# Side-chain replacements in a minibinder against a Schaalia DUF2017 protein

Target, a DUF2017 family protein from Schaalia (possibly a single domain): MLGEFRRSVGGYTTSISSDLNHLLRRLMNETLGILDEPAPLSEIVVAVTEPELTRESPDSPTLSRLLPDMSEDNDTAMELRALTEDYLRAEKSDRIRCVLDQLEEISQAGTTKIFVHHEAVWEWLSALNDMRLVLAEELHIVTDDDAERVHQRAQRGDNSRETMMSVVYECVTWWQDSLLQAMQAGMK

Starting minibinder, 64 residues: MFRKIRKKKRKRSGSKSSFSKLFRKARKFYLKMVDKKNKSYLDFYLLFDLEEQFKILAKIAKKK

Backbone model:
């Protein structure tokens, strides 16, 4: 089970059961694998010989969700992508690794409690958001009707992979929202 | 708009939009998403990620 995030001195407290910790670490490793995919050889050759002025969206649908366009205008989006994408992939990878390391530490210690230092809060929010995006692509969530389908699927209690993924998506969504709420309450 | 069936990824050296113009267009898109009525689940998650990307752009502007 997941504990609701609570504000504490210097940060936020939560808890995670050993089973969910294992599932979450598997999800984070999967996400890192997607983020760390090597560039196609043709793009590597161009990058070595000339500076990039534009970059197309990734071919991977999951990677496209993780690295979205920053403009409705295609030429502008491609120019922005050339500026930011390598930096963003590295930042996302680094933040997920930091959270993953923390989860590994409590697993090795046989404990369930987590303290998120205020300096690490953004890393946690970002890592959870990225896991939601990966799951949303795998669950084919595009519209509110899709999200409702996934919500209903999570209630079924069967052993299917889709039901398990729906449950994890709902759990991670609730967990991130609880952190956001704890942060907002602290602003009083 | 320009009917480019296929466009080379690279235009010409030194002919791209200025950084301040690109930053302004990205901000305009973000604000359009903030003001969007009837947001879906994914619209909220996109807004979160767009704010992160603006922080990256700001870091690029300050350093190099």
């Amino acid at each position: 089970m997941l504990g609701e995030f609570r504000r504490s001195v210097g940060g936020y407290t939560t808890s995670i059961s050993s089973d969910l910790n294992h599932l979450l670490r598997r999800l984070m490793n999967e996400t890192l694998g997607i983020l760390d995919e090597p560039a196609p050889l043709s793009e590597i050759v161009v990058a070595v010989t000339e500076p990039e002025l534009t970059r197309e969206s990734p071919d991977s649908p999951t990677l496209s969700r993780l690295l979205p366009d920053m403009s409705e205008d295609n030429d502008t989006a491609m120019e922005l992508r050339a500026l930011t994408e390598d930096y963003l992939r590295a930042e996302k990878s680094d933040r997920i690794r930091c959270v993953l390391d923390q989860l590994e530490e409590i697993s090795q210690a046989g404990t369930t409690k987590i303290f998120v230092h205020h300096e690490a809060v953004w890393e946690w929010l970002s890592a959870l958001n990225d896991m939601r995006l990966v799951l949303a692509e795998e669950l084919h969530i595009v519209t509110d009707d899709d999200a409702e389908r996934v919500h209903q699927r999570a209630q079924r209690g069967d052993n299917s992979r889709e039901t398990m993924m729906s449950v994890v998506y709902e759990c991670v969504t609730w967990w991130q929202d609880s952190l956001l709420q704890a942060m907002q309450a602290g602003m009083k | 708009m320009f009917r480019k069936i296929r466009k080379k990824k690279r235009k010409r050296s030194g002919s791209k939009s200025s950084f301040s113009k690109l930053f302004r267009k990205a901000r305009k898109f973000y604000l359009k998403m903030v003001d969007k009525k009837n947001k879906s689940y994914l619209d909220f998650y996109l807004l979160f990620d767009l704010e992160e990307q603006f922080k990256i752009l700001a870091k690029i502007a300050k350093k190099k």

The binder's first helix lies along target M70–L83. Its second reaches the target's P68 loop, the helix bearing L88, K92 and R95, and the stretch from W122 to A147. All structures and binding outcomes here are computational predictions, and none has been measured. Each step makes replacements in the template, the best design so far, and is ranked against it.

## The second helix and the target's P68 loop

Step 1 makes R10K, D49L and F54L, and the design ranks far higher. Binder D49 touched target P68 and formed a salt bridge with K92, but sat near the like charge of D130. Leucine keeps P68 and adds L133, while binder E52 takes up the position near K92 and D130. Binder K10 has no steady contact, and L54 only grazes target M70, as phenylalanine did. The added nonpolar contact may help, though no replacement is isolated. This design becomes the template.

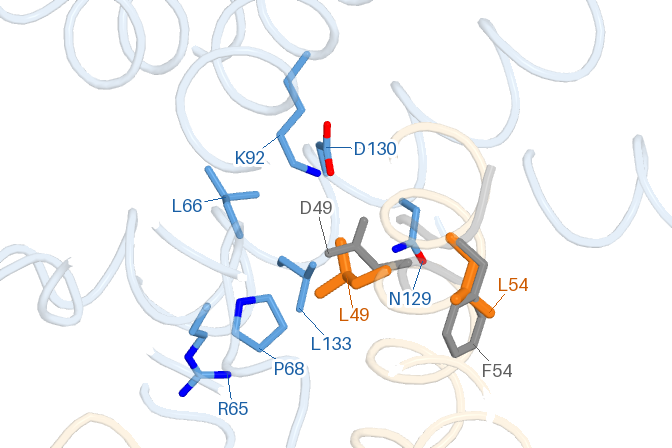
D49L and F54L with target P68, K92, D130 and L133; old side chains are gray, new ones orange and target residues blue. Throughout, dashed lines are the polar contacts of just the one model drawn; some don't hold up in repeat predictions, and the text doesn't count them.

With L42V, L50Y and E52V, step 2 ranks far lower, and no reliable binding arrangement is predicted. In the template, binder L42 touches target V142, L50 skims D69 and M70, and E52 pairs with K92 and R95. Valine cannot form those salt bridges, a plausible but unconfirmed cause.

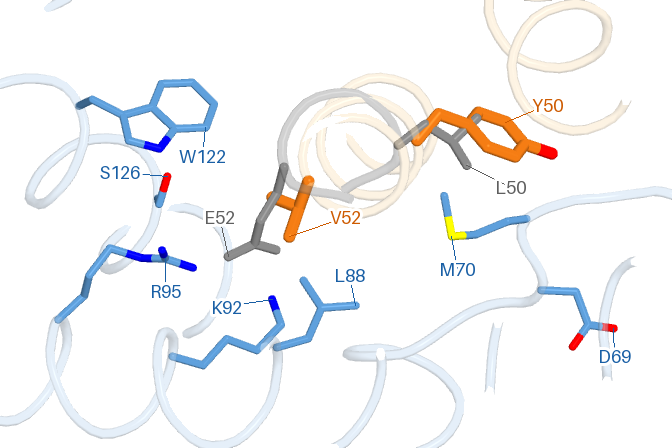
E52V and L50Y, overlaid on the template's pose, with target D69, M70, K92 and R95.

Step 3 tries K4R, L49D and L50Y and ranks about level with the template, which stays. Binder position 4 remains out of contact. Aspartate again trades target L133 for the K92 salt bridge, while tyrosine settles against P68 and M70 in a shifted pose. Gains and losses may cancel, or each may be small.

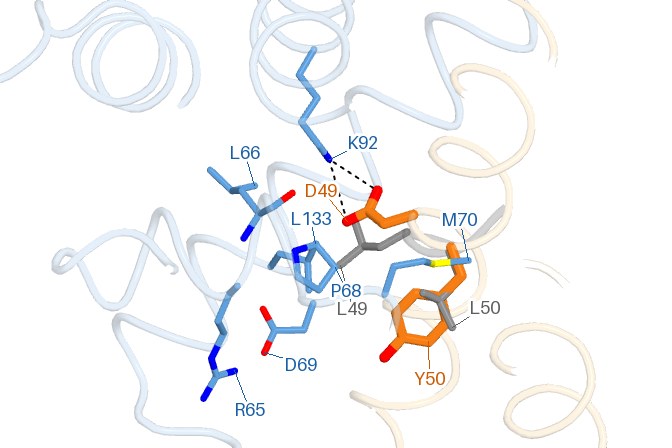
L49D and L50Y with target P68, M70, K92 and L133.

## Along both binder helices

L22M, F48Q and I60V leave the rank essentially unchanged in step 4, and are not kept. Binder M22 adds target T76 to leucine's contacts with E79 and L80. Q48 swaps the ring's contacts, including target W122 and L125, for hydrogen bonds to S126 and N129. The shorter V60 loses target L83 and Y87, and the pose shifts. Position 48 appears to accept a polar side chain.

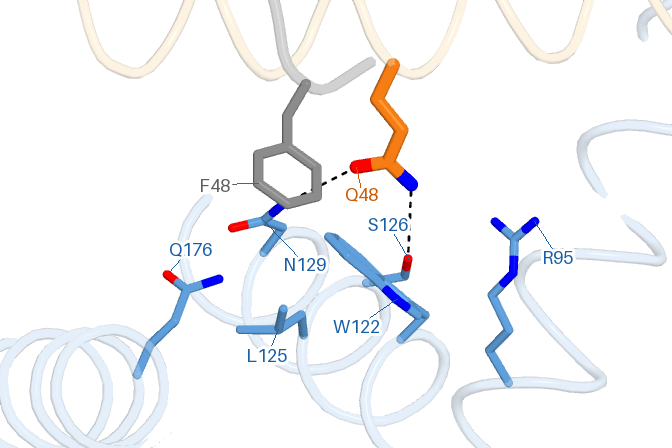
F48Q with target W122, L125, S126 and N129.

Step 5, carrying K10M, L49R and E51K, ranks far lower and yields no dependable model of the complex. Binder positions 10 and 51 had little or no target contact, whereas L49 rested on P68 and L133. Arginine there would bring a long, positive side chain near target K92, so crowding or repulsion is a reasonable suspicion.

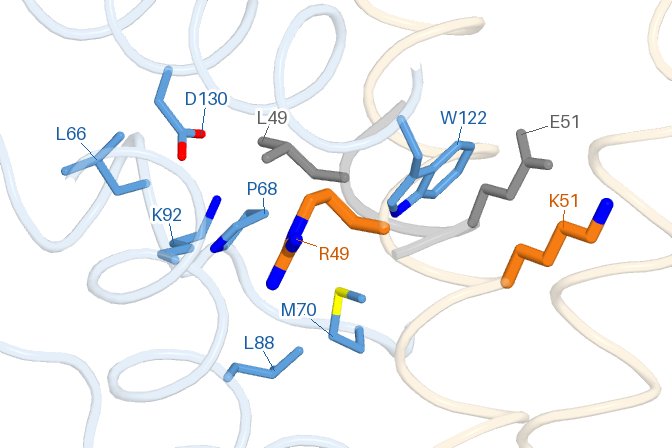
L49R and E51K with target P68, K92, W122 and D130.

F29Y, Y45M and L50Y together rank higher in step 6. Binder Y29 keeps phenylalanine's contacts with target M70, S71 and E72. M45 gives up tyrosine's hydrogen bonds to target R132 and Y169, but stays against R132 and L133 and gains a backbone hydrogen bond to N129. Y50 covers target P68 and M70, and binder A26 and L54 also close on M70. Better enclosure of that methionine may contribute, although step 3 included L50Y with no net gain. All three enter the template.

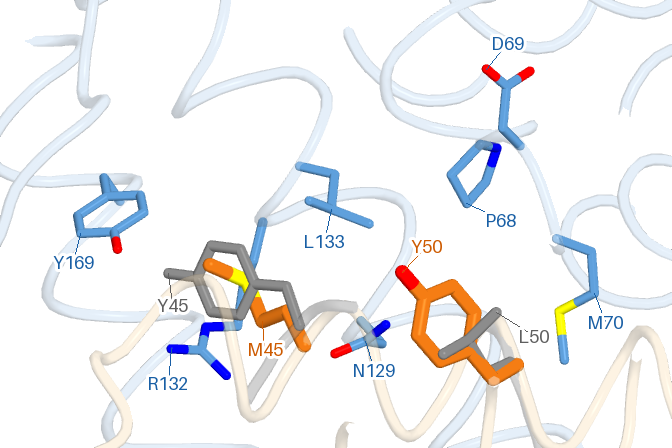
Y45M and L50Y with target P68, M70, N129, R132 and L133.

Step 7 introduces S13L and L49I, with no real change in rank. Binder L13 finds target L53, and I49 touches the same target L66, P68 and L133 as leucine. This patch seems to accept either branched shape. The template stays.

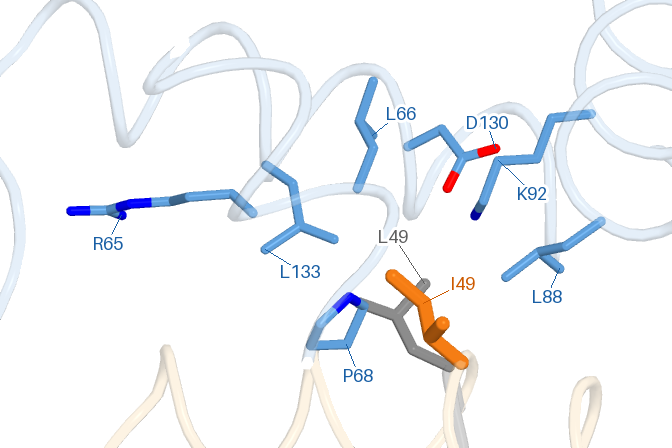
L49I with target L66, P68 and L133.

The combination of G14I, L42V and L49D ranks higher in step 8 and becomes the template. Binder I14 only brushes target L83, and V42 moves from target V142 to R65 and I141. D49 regains the K92 salt bridge, while binder L46 now covers L133 and binder E52 moves away from K92 and D130. Neighbors may thus make up for the lost leucine; aspartate is evidently workable despite step 1. With L42V and L50Y now both in improved designs, suspicion for step 2 falls mainly on E52V.

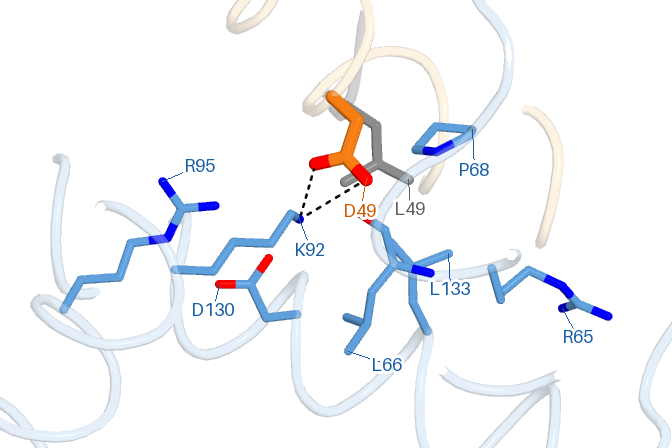
L49D with target P68, K92, R95, D130 and L133.

Step 9 makes Y30M and Y41R and ranks about the same, so neither is kept. Binder position 30 stays at the fringe of target M70, and R41 touches A147 as tyrosine did. Although target D144 is nearby, arginine gains no salt bridge.

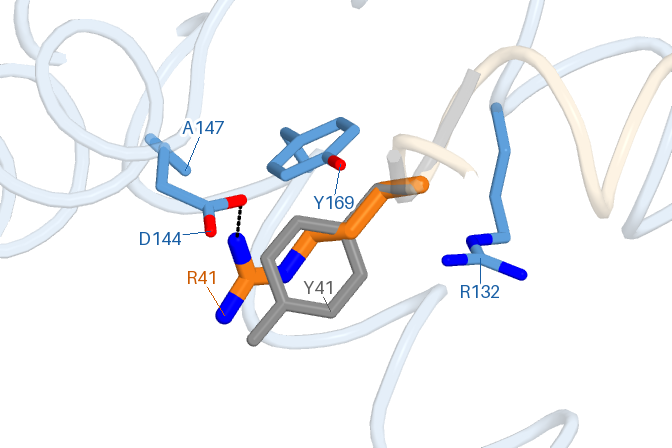
Y41R with target R132, D144 and A147.

## The target's M70–L88 face

S18K and Q53I rank higher in step 10, and both are carried forward. Binder S18 had no steady partner, whereas lysine forms a salt bridge with target E79. Q53 made hydrogen bonds to target T84 and the P68 backbone; isoleucine drops these and nestles among M70, T84 and L88. The charge pair and the nonpolar fit are both plausible contributors.

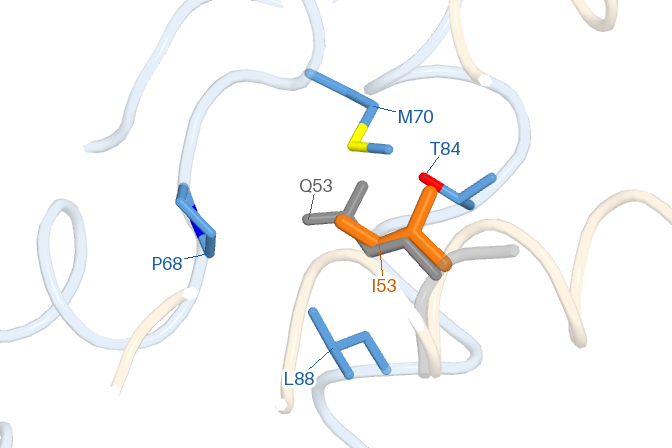
Q53I with target P68, M70, T84 and L88.

For step 11, K9E, K18M and L22F give a design that ranks far lower. Binder E9 picks up target V48, but M18 loses the E79 salt bridge. The larger F22 extends beyond target E79 and L80 to L83, which binder F19 no longer touches. The lost charge pair fits step 10, though competition between the rings could also matter.

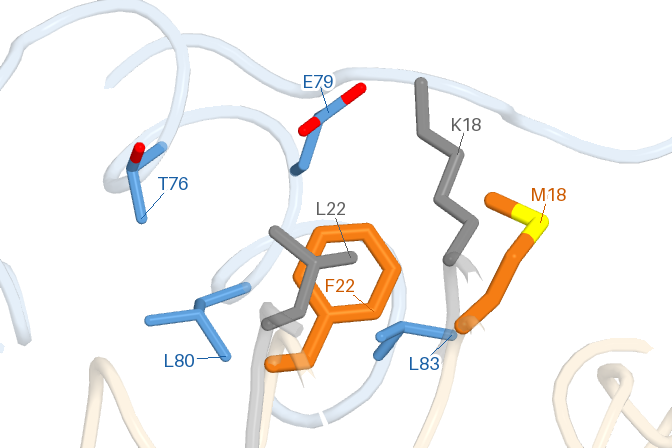
L22F and K18M with target E79, L80 and L83.

Step 12 brings R12L, A26H and K32S, and ranks far lower. Binder position 12 loses a faint contact with target L53, and S32 loses lysine's salt bridge to E72. H26 keeps target M70 and L80 and hydrogen-bonds to the M70 backbone, but the pose shifts, separating binder Y50 from P68 and binder L46 from L133. Histidine may be too bulky for alanine's space, and the missing salt bridge may add to the cost.

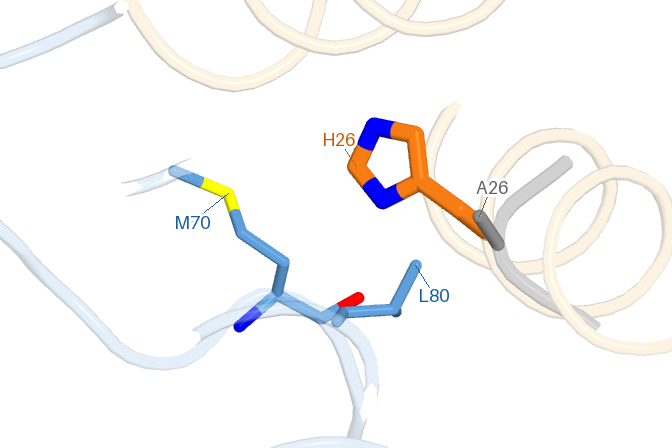
A26H with target M70 and L80.

## The edge near target L125 and N129

K39P and F48M make no appreciable difference to the rank in step 13. Binder position 39 lies in a loop and lacks steady target contact either way. M48 retains the ring's contacts with target L125 and N129 and adds S126. The template is unchanged.

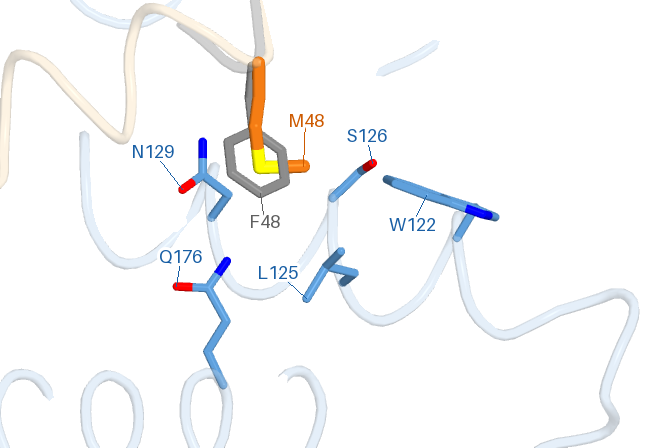
F48M with target L125, S126 and N129.

Step 14, with K9L, Y41F and F48Y, ranks alongside the template and is not adopted. Binder position 9 remains free, F41 still meets target A147, and Y48 still meets L125 and N129. Neither ring seems sensitive to a hydroxyl group.

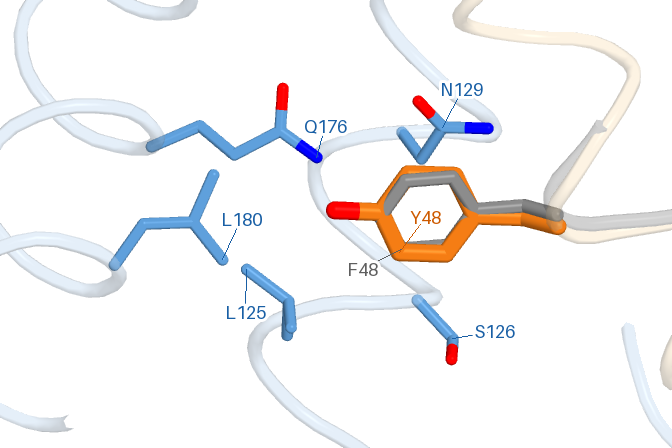
F48Y with target L125, N129 and Q176.

In step 15, R12V and F48M rank about the same, and the template stays. Binder V12 drops arginine's slight contact with target L53, while M48 touches W122, L125, S126 and N129. Wider contact here again brings no net gain. Losing binder R12 is tolerated, which points to the other replacements in step 12.

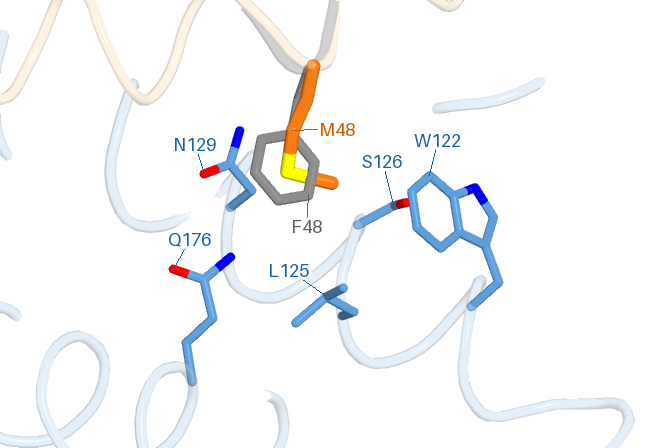
F48M with target W122, L125, S126 and N129.

## The second helix against target L80–R95

Step 16 makes D49R and L57S and ranks far lower, with no trustworthy pose predicted. In the template, binder D49 pairs with target K92 and R95, and L57 lies against L80, L83 and T84. Arginine reverses the charge and serine removes nonpolar bulk. Either could be responsible, though the result echoes arginine at 49 in step 5.

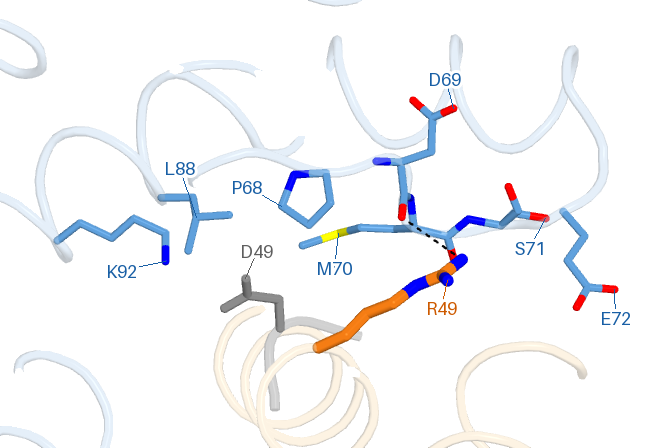
D49R with target P68, L88 and K92.

D49Q, I56R and L57Y rank far lower in step 17. Binder Q49 exchanges its salt bridges for hydrogen bonds to target K92 and D130, and touches P68 and L133. R56 keeps target T84 and Y87 but loses L88. Y57 loses target L83 while gaining M70 and a hydrogen bond to the L80 backbone, and binder I53 slips off T84. Since uncharged residues worked at 49 earlier, disturbed nonpolar packing around 56 and 57 is the likelier explanation.

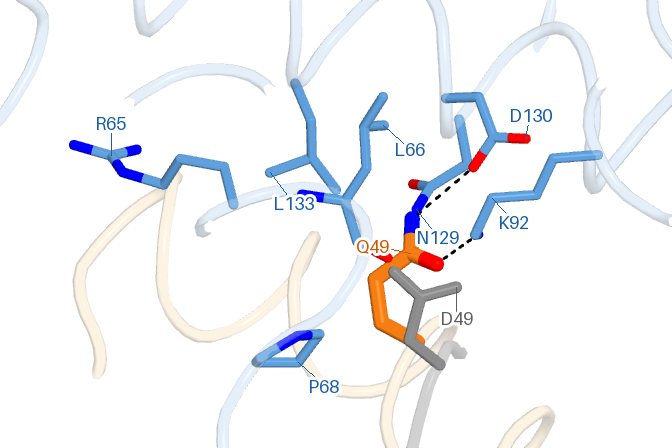
D49Q with target P68, K92, D130 and L133.

## What the target favors

The best design is the template from step 10, which ranks far higher than the start. It carries R10K, G14I, S18K, F29Y, L42V, Y45M, L50Y, Q53I and F54L, with position 49 back at aspartate.

Best design: MFRKIRKKKKKRSISKSKFSKLFRKARKYYLKMVDKKNKSYVDFMLLFDYEEILKILAKIAKKK

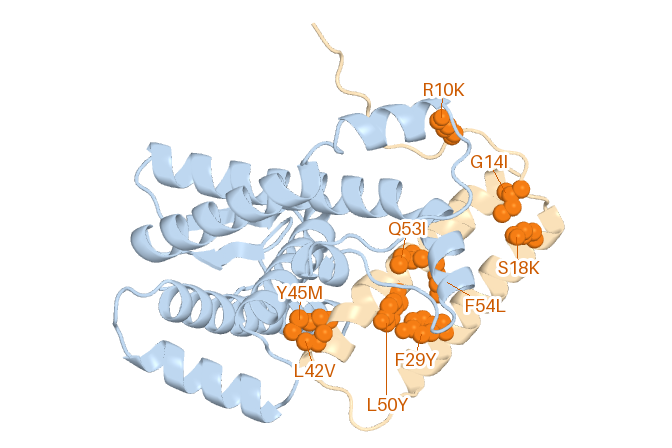
The whole final complex, with the target pale blue, the binder pale orange and side chains that differ from the start as orange spheres.

The predictions favor a nonpolar core over target M70, L80, L83, T84 and L88, supplied by binder F19, L22, a small A26, and the aliphatic I53, I56 and L57. Binder Y29 and Y50 lay rings against the target's P68–E72 loop, while M45 and L46 cover target L133. Around this core they favor complementary charges: lysines at binder 18 and 32 for target E79 and E72, and glutamate at 52 for target R95. Binder position 49 accepts aspartate, paired with target K92 and R95, or leucine or isoleucine against P68 and L133. Positions 41 and 48 tolerate varied side chains.

Because replacements came in groups, the cautions are inferences. The predictions argue against arginine at binder 49, removing the charges at 18, 32 or 52, bulky rings at 22 or 26, and polar or charged replacements at 56 and 57.